# Side-chain swaps in a minibinder against ribosomal protein uL23

Target, large ribosomal subunit protein uL23: MIREERLLKVLRAPHVSEKASTAMEKSNTIVLKVAKDATKAEIKAAVQKLFEVEVEVVNTLVVKGKVKRHGQRIGRRSDWKKAYVTLKEGQNLDFVGGAE

Starting binder, 94 residues: HHMSKKEREEWKRQLKLQVLLGDKVFDLYNKARRLYEAGDPALEEEYENTLAQYEFKALILEKLMARNNISAALIERKVAKRQKRKRRKRELQQ

This is the structural model for those sequences.
């Protein structure tokens, strides 16, 4: 059983983009920024528990920080984890829009 | 309607969860404020990420409070107590 305290830490922010909006419309999939050490099971549990929805599948991807040049030095932005959370048919999340 | 024993225990679990979330929301707000006041362009990304996290978790907390009939005043009171305890602990360790 995943502790409730952990569930609060897993979901960090919605990832807002045109592609994320399209994913929601086409495939009932929300896109989230999550804790870098979060597992698929933790993300599924967090979304289901906090938003009272059923989740069909979670897919994750680590987005590599961009390499940038600063004079003679090379720097790198922090990596972050993106989660694609597909809701079961007939489920909906209103936390992003707040509509109705 | 009278709450059953089960319902009261679930309400207590939700209250504990929401106090923990509120404590995090408070920490995020203060972190965002510090980053904003620093005015350092190198910290702009950290500020924006912190602000987004704050807004998202604050929205979640608001939604949970409404769902479980837990007042904002109760959450604020318990969070304030936790924050005071955290400040005292830091002071004693210095």
């Amino acid at each position: 059983m995943i502790r409730e305290e952990r569930l609060l830490k897993v979901l960090r922010a919605p990832h807002v983009s045109e592609k994320a909006s399209t994913a929601m419309e086409k495939s009932n999939t929300i896109v989230l920024k999550v804790a870098k050490d979060a597992t698929k099971a933790e993300i599924k549990a967090a979304v289901q528990k906090l938003f009272e929805v059923e989740v069909e599948v979670v897919n994750t991807l680590v987005v590599k920080g961009k390499v940038k040049r600063h004079g003679q030095r090379i720097g790198r932005r922090s990596d972050w984890k993106k989660a694609y959370v597909t809701l079961k048919e007939g489920q909906n999340l209103d936390f992003v829009g707040g509509a109705e | 309607h009278h709450m059953s024993k089960k319902e009261r225990e679930e309400w207590k679990r939700q209250l504990k969860l929401q106090v923990l979330l509120g404590d995090k929301v408070f920490d995020l707000y203060n972190k965002a404020r510090r980053l904003y006041e620093a005015g350092d362009p190198a910290l702009e990304e950290e500020y924006e990420n912190t602000l987004a996290q704050y807004e998202f978790k604050a929205l979640i907390l608001e939604k949970l409070m409404a769902r479980n009939n837990i007042s904002a005043a109760l959450i604020e009171r318990k969070v304030a107590k936790r924050q005071k305890r955290k400040r005292r602990k830091r002071e004693l360790q210095q």

The site combined helical target residues, including Leu8, Leu50 and Phe51, with a strand running from Arg12 to Pro14 and loops bearing Leu11, Glu52, Arg77 and Phe95. Helix 2 of the starting binder lay across most of this surface, while helix 1 met the target near its N terminus.

Every structure and every effect on binding described here was computed, not measured in an experiment. Each variant was made from the best binder up to that point, called the parent, and compared with it. All swaps were in the binder.

## 1. p.Lys63Glu

Binder Lys63, on helix 2, formed a salt bridge with target Asp94. For the binder carrying p.Lys63Glu, the predicted association with the target was favored over that of the starting design.

Glu63 gave up the bridge and rested against target Phe95. Elsewhere, binder Glu45 gained a hydrogen bond to the backbone of target Ser78, binder Glu48 paired with target Arg77, and binder Leu64 reached target Leu50, although binder Leu17 left target Glu4. The gain may have come from a better seating of the whole helix. This variant became the parent.

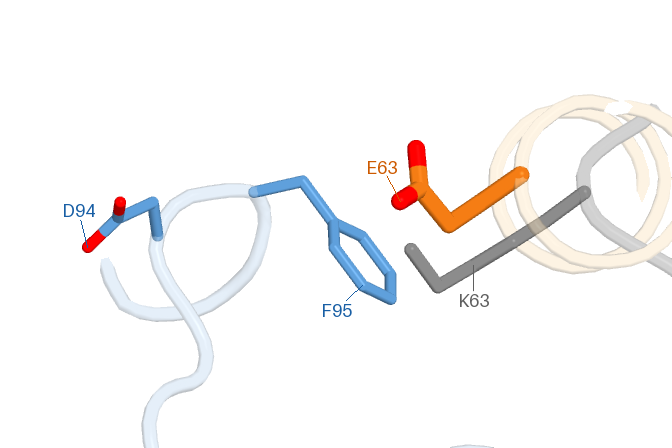
The p.Lys63Glu swap, with the old side chain in gray, the new one in orange, and target Asp94 and Phe95 in blue. Only one of the repeated predictions is pictured each time, with dashes for its possible hydrogen bonds; the discussion ignores those that don't recur across predictions.

## 2. p.Leu64His

Binder Leu64, on helix 2, lay against target Leu50 and Glu52. Carrying p.Leu64His, the binder formed a modelled interaction that was far weaker than the parent's.

His64 made a hydrogen bond to target Glu52 but no longer packed against Leu50. The polar ring was apparently a poor substitute for an aliphatic side chain, even with the added bond.

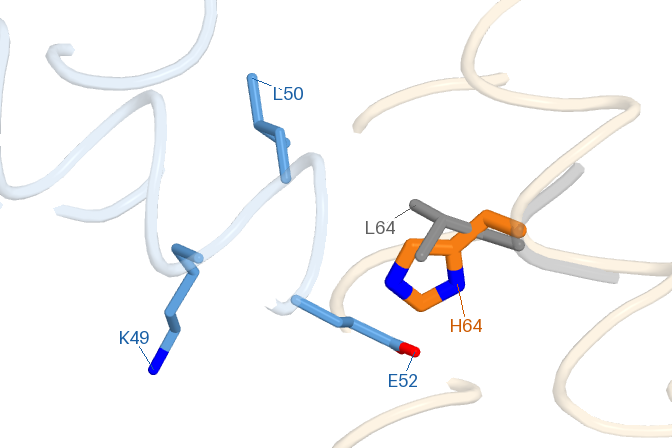
The p.Leu64His swap beside target Lys49, Leu50 and Glu52.

## 3. p.Ile60Met and p.Glu63Arg

On helix 2, binder Ile60 touched target Leu50 and Phe51, and binder Glu63 touched target Phe95. Judged against the parent, this double variant's predicted hold on the target was far looser.

Met60 and Arg63 kept the same partners, so the contacts did not explain the drop. Methionine's flexibility or the return of a positive charge at position 63 could have contributed, but neither swap was tested alone.

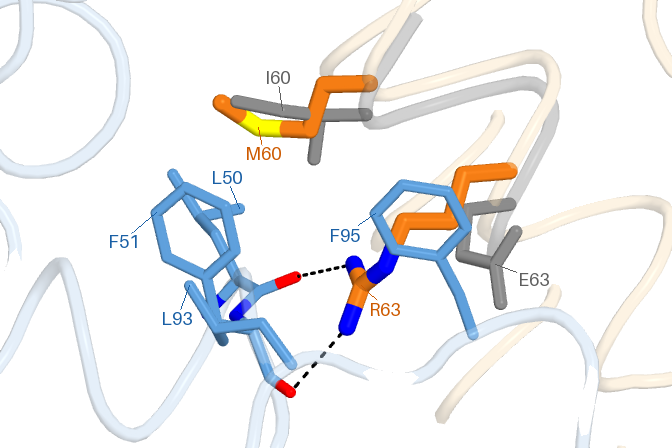
The p.Ile60Met and p.Glu63Arg swaps with target Leu50, Phe51, Leu93 and Phe95.

## 4. p.Lys16Arg and p.Gln53Tyr

Binder Lys16, on helix 1, only grazed target Glu4, while binder Gln53, on helix 2, leaned on target Arg12. With both swaps, the computed association was strongly disfavored relative to the parent.

The complex could not be modelled reliably, leaving no new contacts to interpret. A tyrosine ring may have been too bulky beside target Arg12, though its effect could not be separated from that of the other swap.

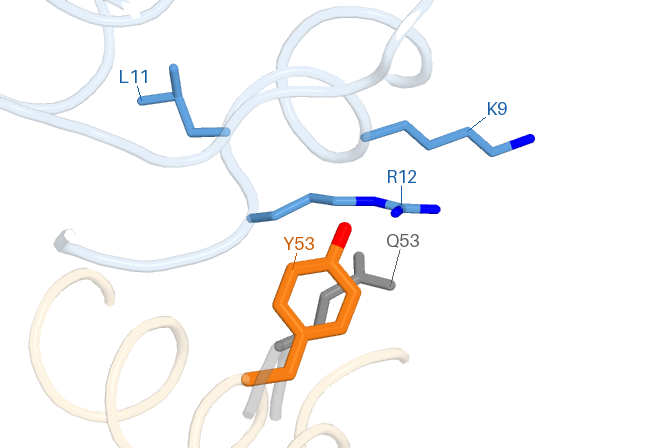
The p.Gln53Tyr swap near target Lys9, Leu11 and Arg12.

## 5. p.Asn68Met

Binder Asn68, on helix 2, made a hydrogen bond to target Glu52. Carrying p.Asn68Met, the binder was predicted to interact much more weakly than the parent.

Met68 scarcely reached target Glu52, and binder Leu64 lost contact with that residue too. New helix 1 packing against target Glu5 and Leu8 did not compensate. Methionine's side chain cannot donate a hydrogen bond to a carboxylate, which was the likely problem.

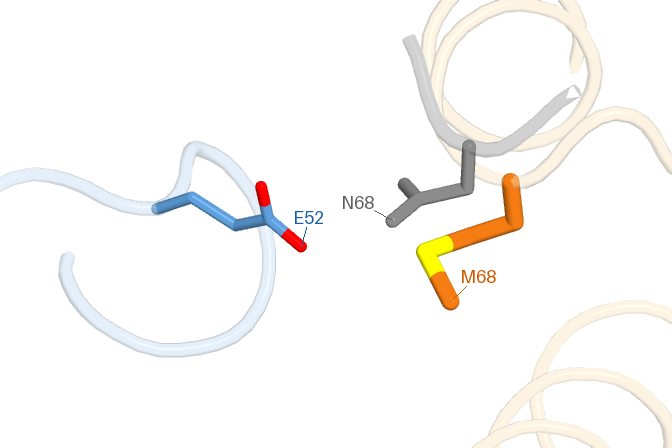
The p.Asn68Met swap and target Glu52.

## 6. p.Glu63Ile

Binder Glu63 sat against the ring of target Phe95. Judged against the parent, the p.Glu63Ile variant's modelled hold was far looser.

No dependable binding arrangement emerged. An aromatic neighbor might seem to invite a hydrophobic residue, but isoleucine branches close to the backbone and has no polar tip, and either feature may have suited this position badly.

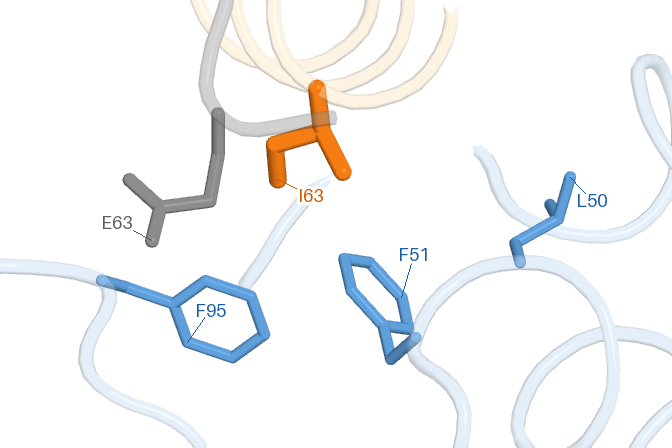
The p.Glu63Ile swap with target Leu50, Phe51 and Phe95.

## 7. p.Arg13Phe

Binder Arg13, on helix 1, lay close to another positive charge, target Lys49. For the binder carrying p.Arg13Phe, the predicted association was heavily disfavored relative to the parent.

The variant's placement on the target was uncertain, so contacts offered no explanation. Any relief of charge repulsion was presumably outweighed by the cost of putting a rigid, nonpolar ring in charged surroundings.

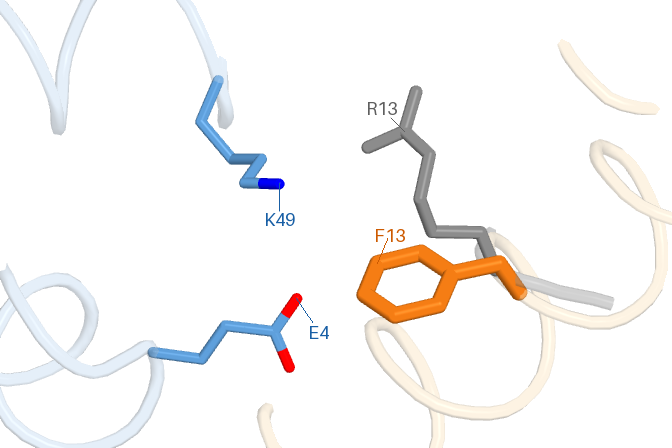
The p.Arg13Phe variant laid onto the parent's pose, with target Glu4 and Lys49.

## 8. p.Ala52Asp

Binder Ala52, on helix 2, made only glancing contact with target Arg12 and Ala13. Carrying p.Ala52Asp, the binder formed a computed interaction that was weaker than the parent's.

Asp52 remained just as peripheral and formed no salt bridge with target Arg12. With the contacts unchanged, one possible cause was that aspartate supports a helix less well than alanine.

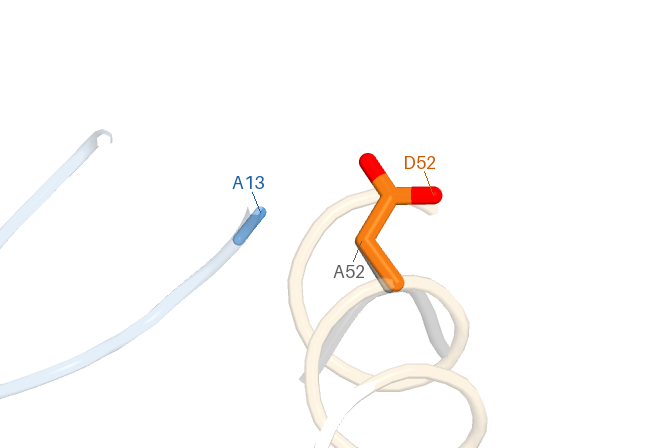
The p.Ala52Asp swap next to target Ala13.

## 9. p.Glu63Trp

The parent's Glu63 had target Phe95 as its packing partner. Set against that parent, the p.Glu63Trp variant's predicted hold was looser.

Trp63 touched target Phe51 as well as Phe95. However, binder Ile60 shifted from target Leu50 to Phe95, and binder Arg67 lost a hydrogen bond to the backbone of target Phe51. The large ring seemed to gain its contact at its neighbors' expense.

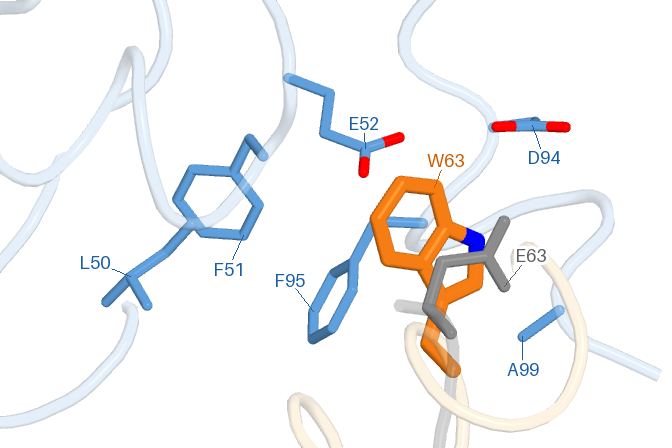
The p.Glu63Trp swap among target residues including Leu50, Phe51, Glu52 and Phe95.

## 10. p.Asn68His

The amide of binder Asn68 was hydrogen-bonded to target Glu52. For the binder carrying p.Asn68His, the modelled association was favored over the parent's.

His68 kept the bond and also packed against target Glu52, although binder Leu64 left target Leu50 and binder Arg67 lost its bond to the target Phe51 backbone. Taken with the methionine result, this suggested that extra bulk helped here provided the hydrogen bond survived. The variant, bearing Glu63 and His68, became the parent.

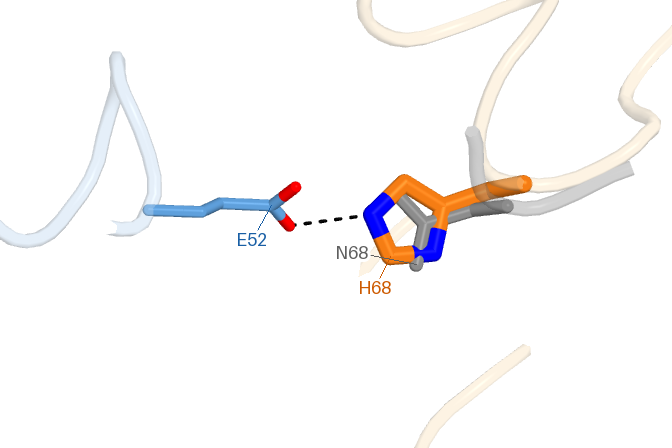
The p.Asn68His swap beside target Glu52.

## 11. p.Leu21Phe and p.Lys57Val

Binder Leu21, on helix 1, touched target Leu8, and binder Lys57, on helix 2, donated hydrogen bonds to the backbone of target Leu8 and Leu11. Carrying both swaps, the binder formed a predicted interaction far weaker than the parent's.

The model gave no trustworthy arrangement of the chains. Valine cannot reproduce lysine's side-chain hydrogen bonds, and phenylalanine might have crowded target Leu8. Either or both could have been responsible.

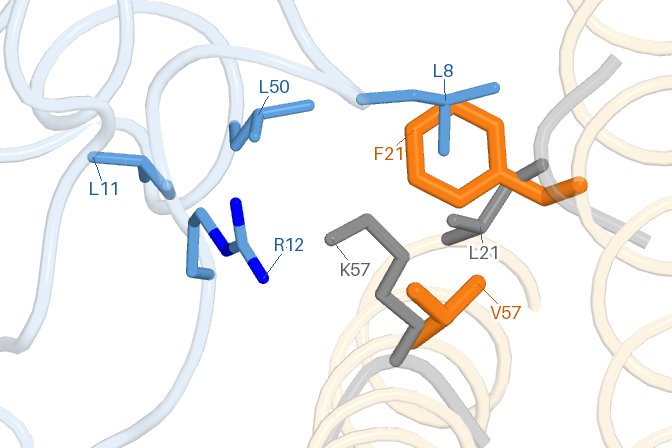
The p.Leu21Phe and p.Lys57Val swaps with target Leu8, Leu11, Arg12 and Leu50.

## 12. p.Leu20Thr

Binder Leu20, on helix 1, brushed target Glu4, Glu5 and Leu8. Judged against the parent, the p.Leu20Thr variant's computed hold was looser.

Thr20 settled against target Leu8, and binder Leu17 and Arg67 regained contacts with target Glu4 and Phe51, respectively. Binder Lys57 lost its bond to the target Leu8 backbone. These mixed changes gave no clear explanation, but a short, branched threonine may have been less suitable within a helix.

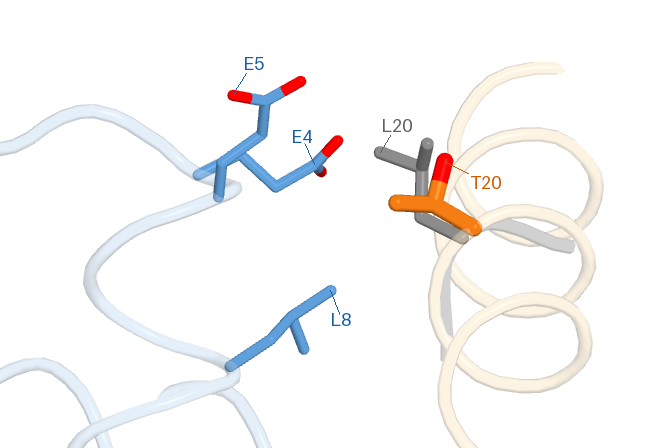
The p.Leu20Thr swap near target Glu4, Glu5 and Leu8.

## 13. p.Gln53Asn and p.Glu63Gln

Binder Gln53 rested on target Arg12, and binder Glu63 on target Phe95. For the binder carrying both swaps, the predicted association was favored over the parent's.

Asn53 and Gln63 retained those partners, and binder Glu45 added packing against target Ser78. One swap shortened an amide side chain and the other removed a charge, perhaps refining the fit, but neither could be credited alone. Both joined His68 in the new parent.

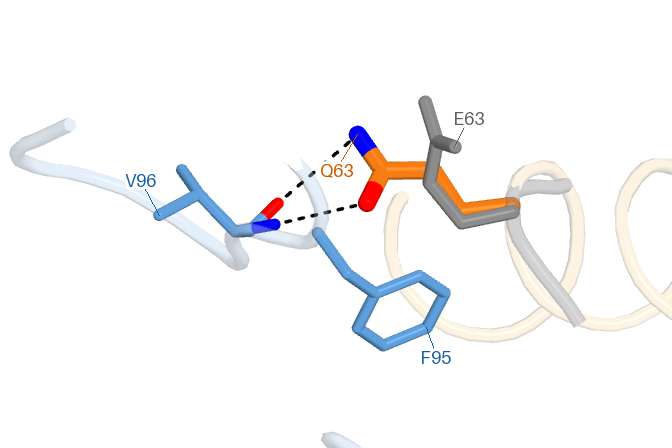
The p.Glu63Gln swap with target Phe95 and Val96.

## 14. p.Leu64His

In this parent, binder Leu64 packed only against target Glu52. Carrying p.Leu64His, the binder formed a modelled interaction that was weaker than the parent's.

His64 touched target Glu52 without a hydrogen bond, and binder Glu45 lost its packing against target Ser78. Since there was no packing against target Leu50 to lose this time, the preference for leucine probably reflected its shape or helix-forming tendency more than that particular contact.

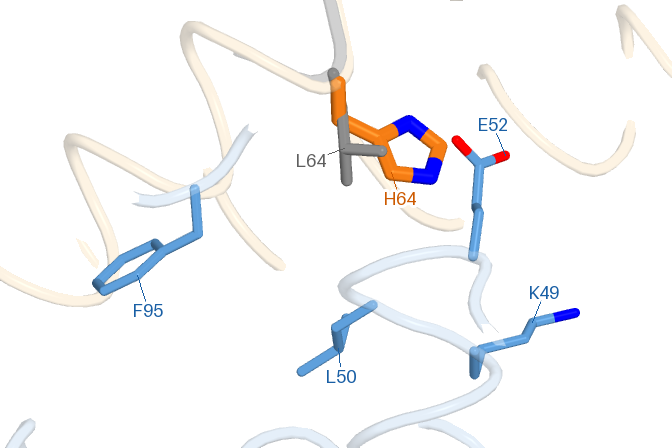
The p.Leu64His swap with target Lys49, Leu50, Glu52 and Phe95.

## 15. p.Lys24Val and p.Met65Thr

Binder Lys24, on helix 1, just reached target Lys9, while binder Met65, on helix 2, had no consistent target partner. Judged against the parent, this variant's predicted hold was neither firmer nor looser.

Val24 skimmed target Leu8 and Lys9, and Thr65 found no lasting contact. Binder Leu17 gained target Glu4, while binder Lys57 lost its bond to target Leu8. Both swapped positions were probably too peripheral to matter much, and the parent was retained.

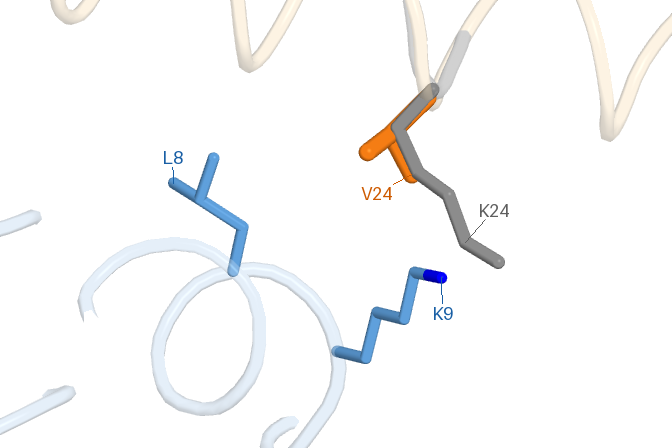
The p.Lys24Val swap beside target Leu8 and Lys9.

## 16. p.Glu45Asp and p.Phe56Met

On helix 2, binder Glu45 formed a salt bridge with target Arg77 and hydrogen bonds with target Ser78. Binder Phe56 nestled against target Leu11, Arg12, Ala13, Pro14 and Phe51. With both swaps, the computed association was disfavored relative to the parent.

Asp45 hardly reached target Arg77, and binder Glu48 also lost its bridge to that residue. Met56 kept target Leu11 through Pro14 but missed Phe51, while binder Lys57 added packing against target Leu8. The shorter acid and the missing ring were both plausible causes.

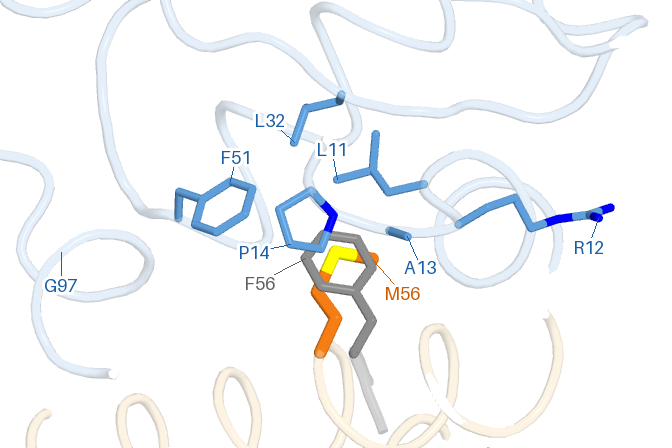
The p.Phe56Met swap with target Leu11 through Pro14, Leu32 and Phe51.

## 17. p.Phe56Trp and p.Leu64Phe

Binder Phe56 covered target Leu11 through Pro14 and Phe51, and binder Leu64 adjoined target Glu52. Carrying both swaps, the binder was predicted to interact far more weakly than the parent.

Trp56 kept the old partners and added target Leu32, Phe64 added target Leu50 and Phe95, and binder Lys57 packed against target Leu8. The broader contact did not account for the result. One or both larger rings may have strained the fit of helix 2.

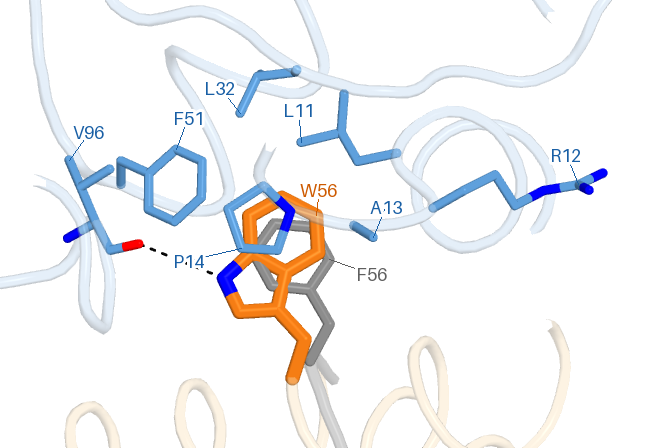
The p.Phe56Trp swap with target Leu11 through Pro14, Leu32 and Phe51.

## 18. p.His1Ser and p.Leu64His

Binder His1, in the N-terminal loop, had no stable contact with the target, whereas binder Leu64 touched target Glu52. Compared with the parent's, this variant's modelled hold was looser.

Ser1 remained unengaged. His64 only skirted target Lys49, Leu50 and Glu52, though binder Leu59 gained contact with target Phe95. Because p.Leu64His alone had been unfavorable in the same parent, it was the likelier cause.

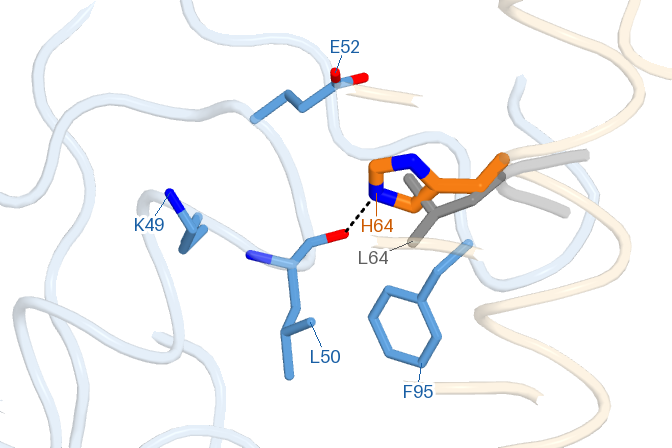
The p.Leu64His swap near target Lys49, Leu50, Glu52 and Phe95.

## 19. p.Leu20Lys

Binder Leu20 lightly touched target Glu4 and Leu8. For the binder carrying p.Leu20Lys, the predicted association was on par with the parent's.

Lys20 formed salt bridges with target Glu4 and Glu5, and binder Leu17 met target Glu4. Binder Lys24 packed against target Leu8 but also approached the positive charge of target Lys9. That repulsion, or the cost of stripping water from charged groups, may have offset the bridges. The swap was not carried forward.

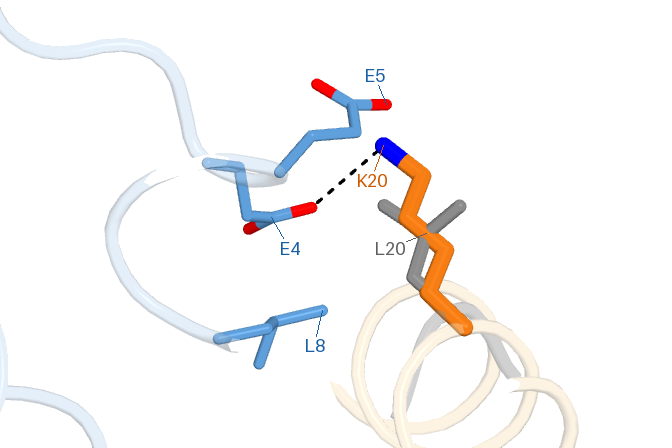
The p.Leu20Lys swap with target Glu4, Glu5 and Leu8.

## What uL23 wants from a binder

The best design was variant 13, which differed from the start by p.Gln53Asn, p.Lys63Gln and p.Asn68His. Its predicted binding was far better than that of the starting design, and its interface was modelled with confidence.

Final sequence: HHMSKKEREEWKRQLKLQVLLGDKVFDLYNKARRLYEAGDPALEEEYENTLANYEFKALILEQLMARHNISAALIERKVAKRQKRKRRKRELQQ

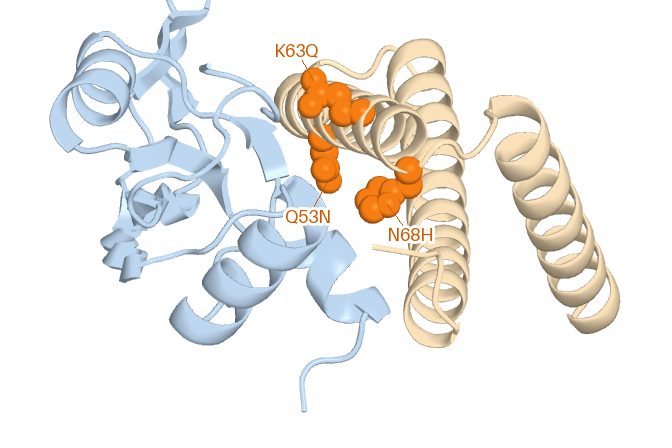
The final complex, with the target in pale blue, the binder in pale orange, and side chains that differ from the start as orange spheres.

The predictions favored an interface carried mainly by binder helix 2. At its center, binder Phe56 covered target Leu11 through Pro14 and joined binder Ile60 against target Phe51, while binder Lys57 bonded to the target backbone and binder Asn53 lay on target Arg12. At one end, glutamates at binder positions 45 and 48 had the length to reach target Arg77. At the other, binder Leu64, Arg67 and His68 gathered around target Glu52, with leucine preferred at 64 and a hydrogen-bonding side chain at 68. Beside target Phe95, binder position 63 did best with glutamate or glutamine, both polar and free of positive charge.

Helix 1 lent support through binder Gln14, Leu17 and Leu21, which met target Glu52, Lys49 and Leu50, and Leu8, respectively. Binder position 20 tolerated either leucine or lysine.

Among single swaps in the binder, the predictions argued against isoleucine or tryptophan at 63, histidine at 64, methionine at 68, aspartate at 52, threonine at 20 and phenylalanine at 13. Replacing binder Glu45, Phe56, Lys57 or Ile60 was also disfavored, though only paired swaps tested those positions. Overall, the models favored modest polar changes around an intact hydrophobic center over large added rings.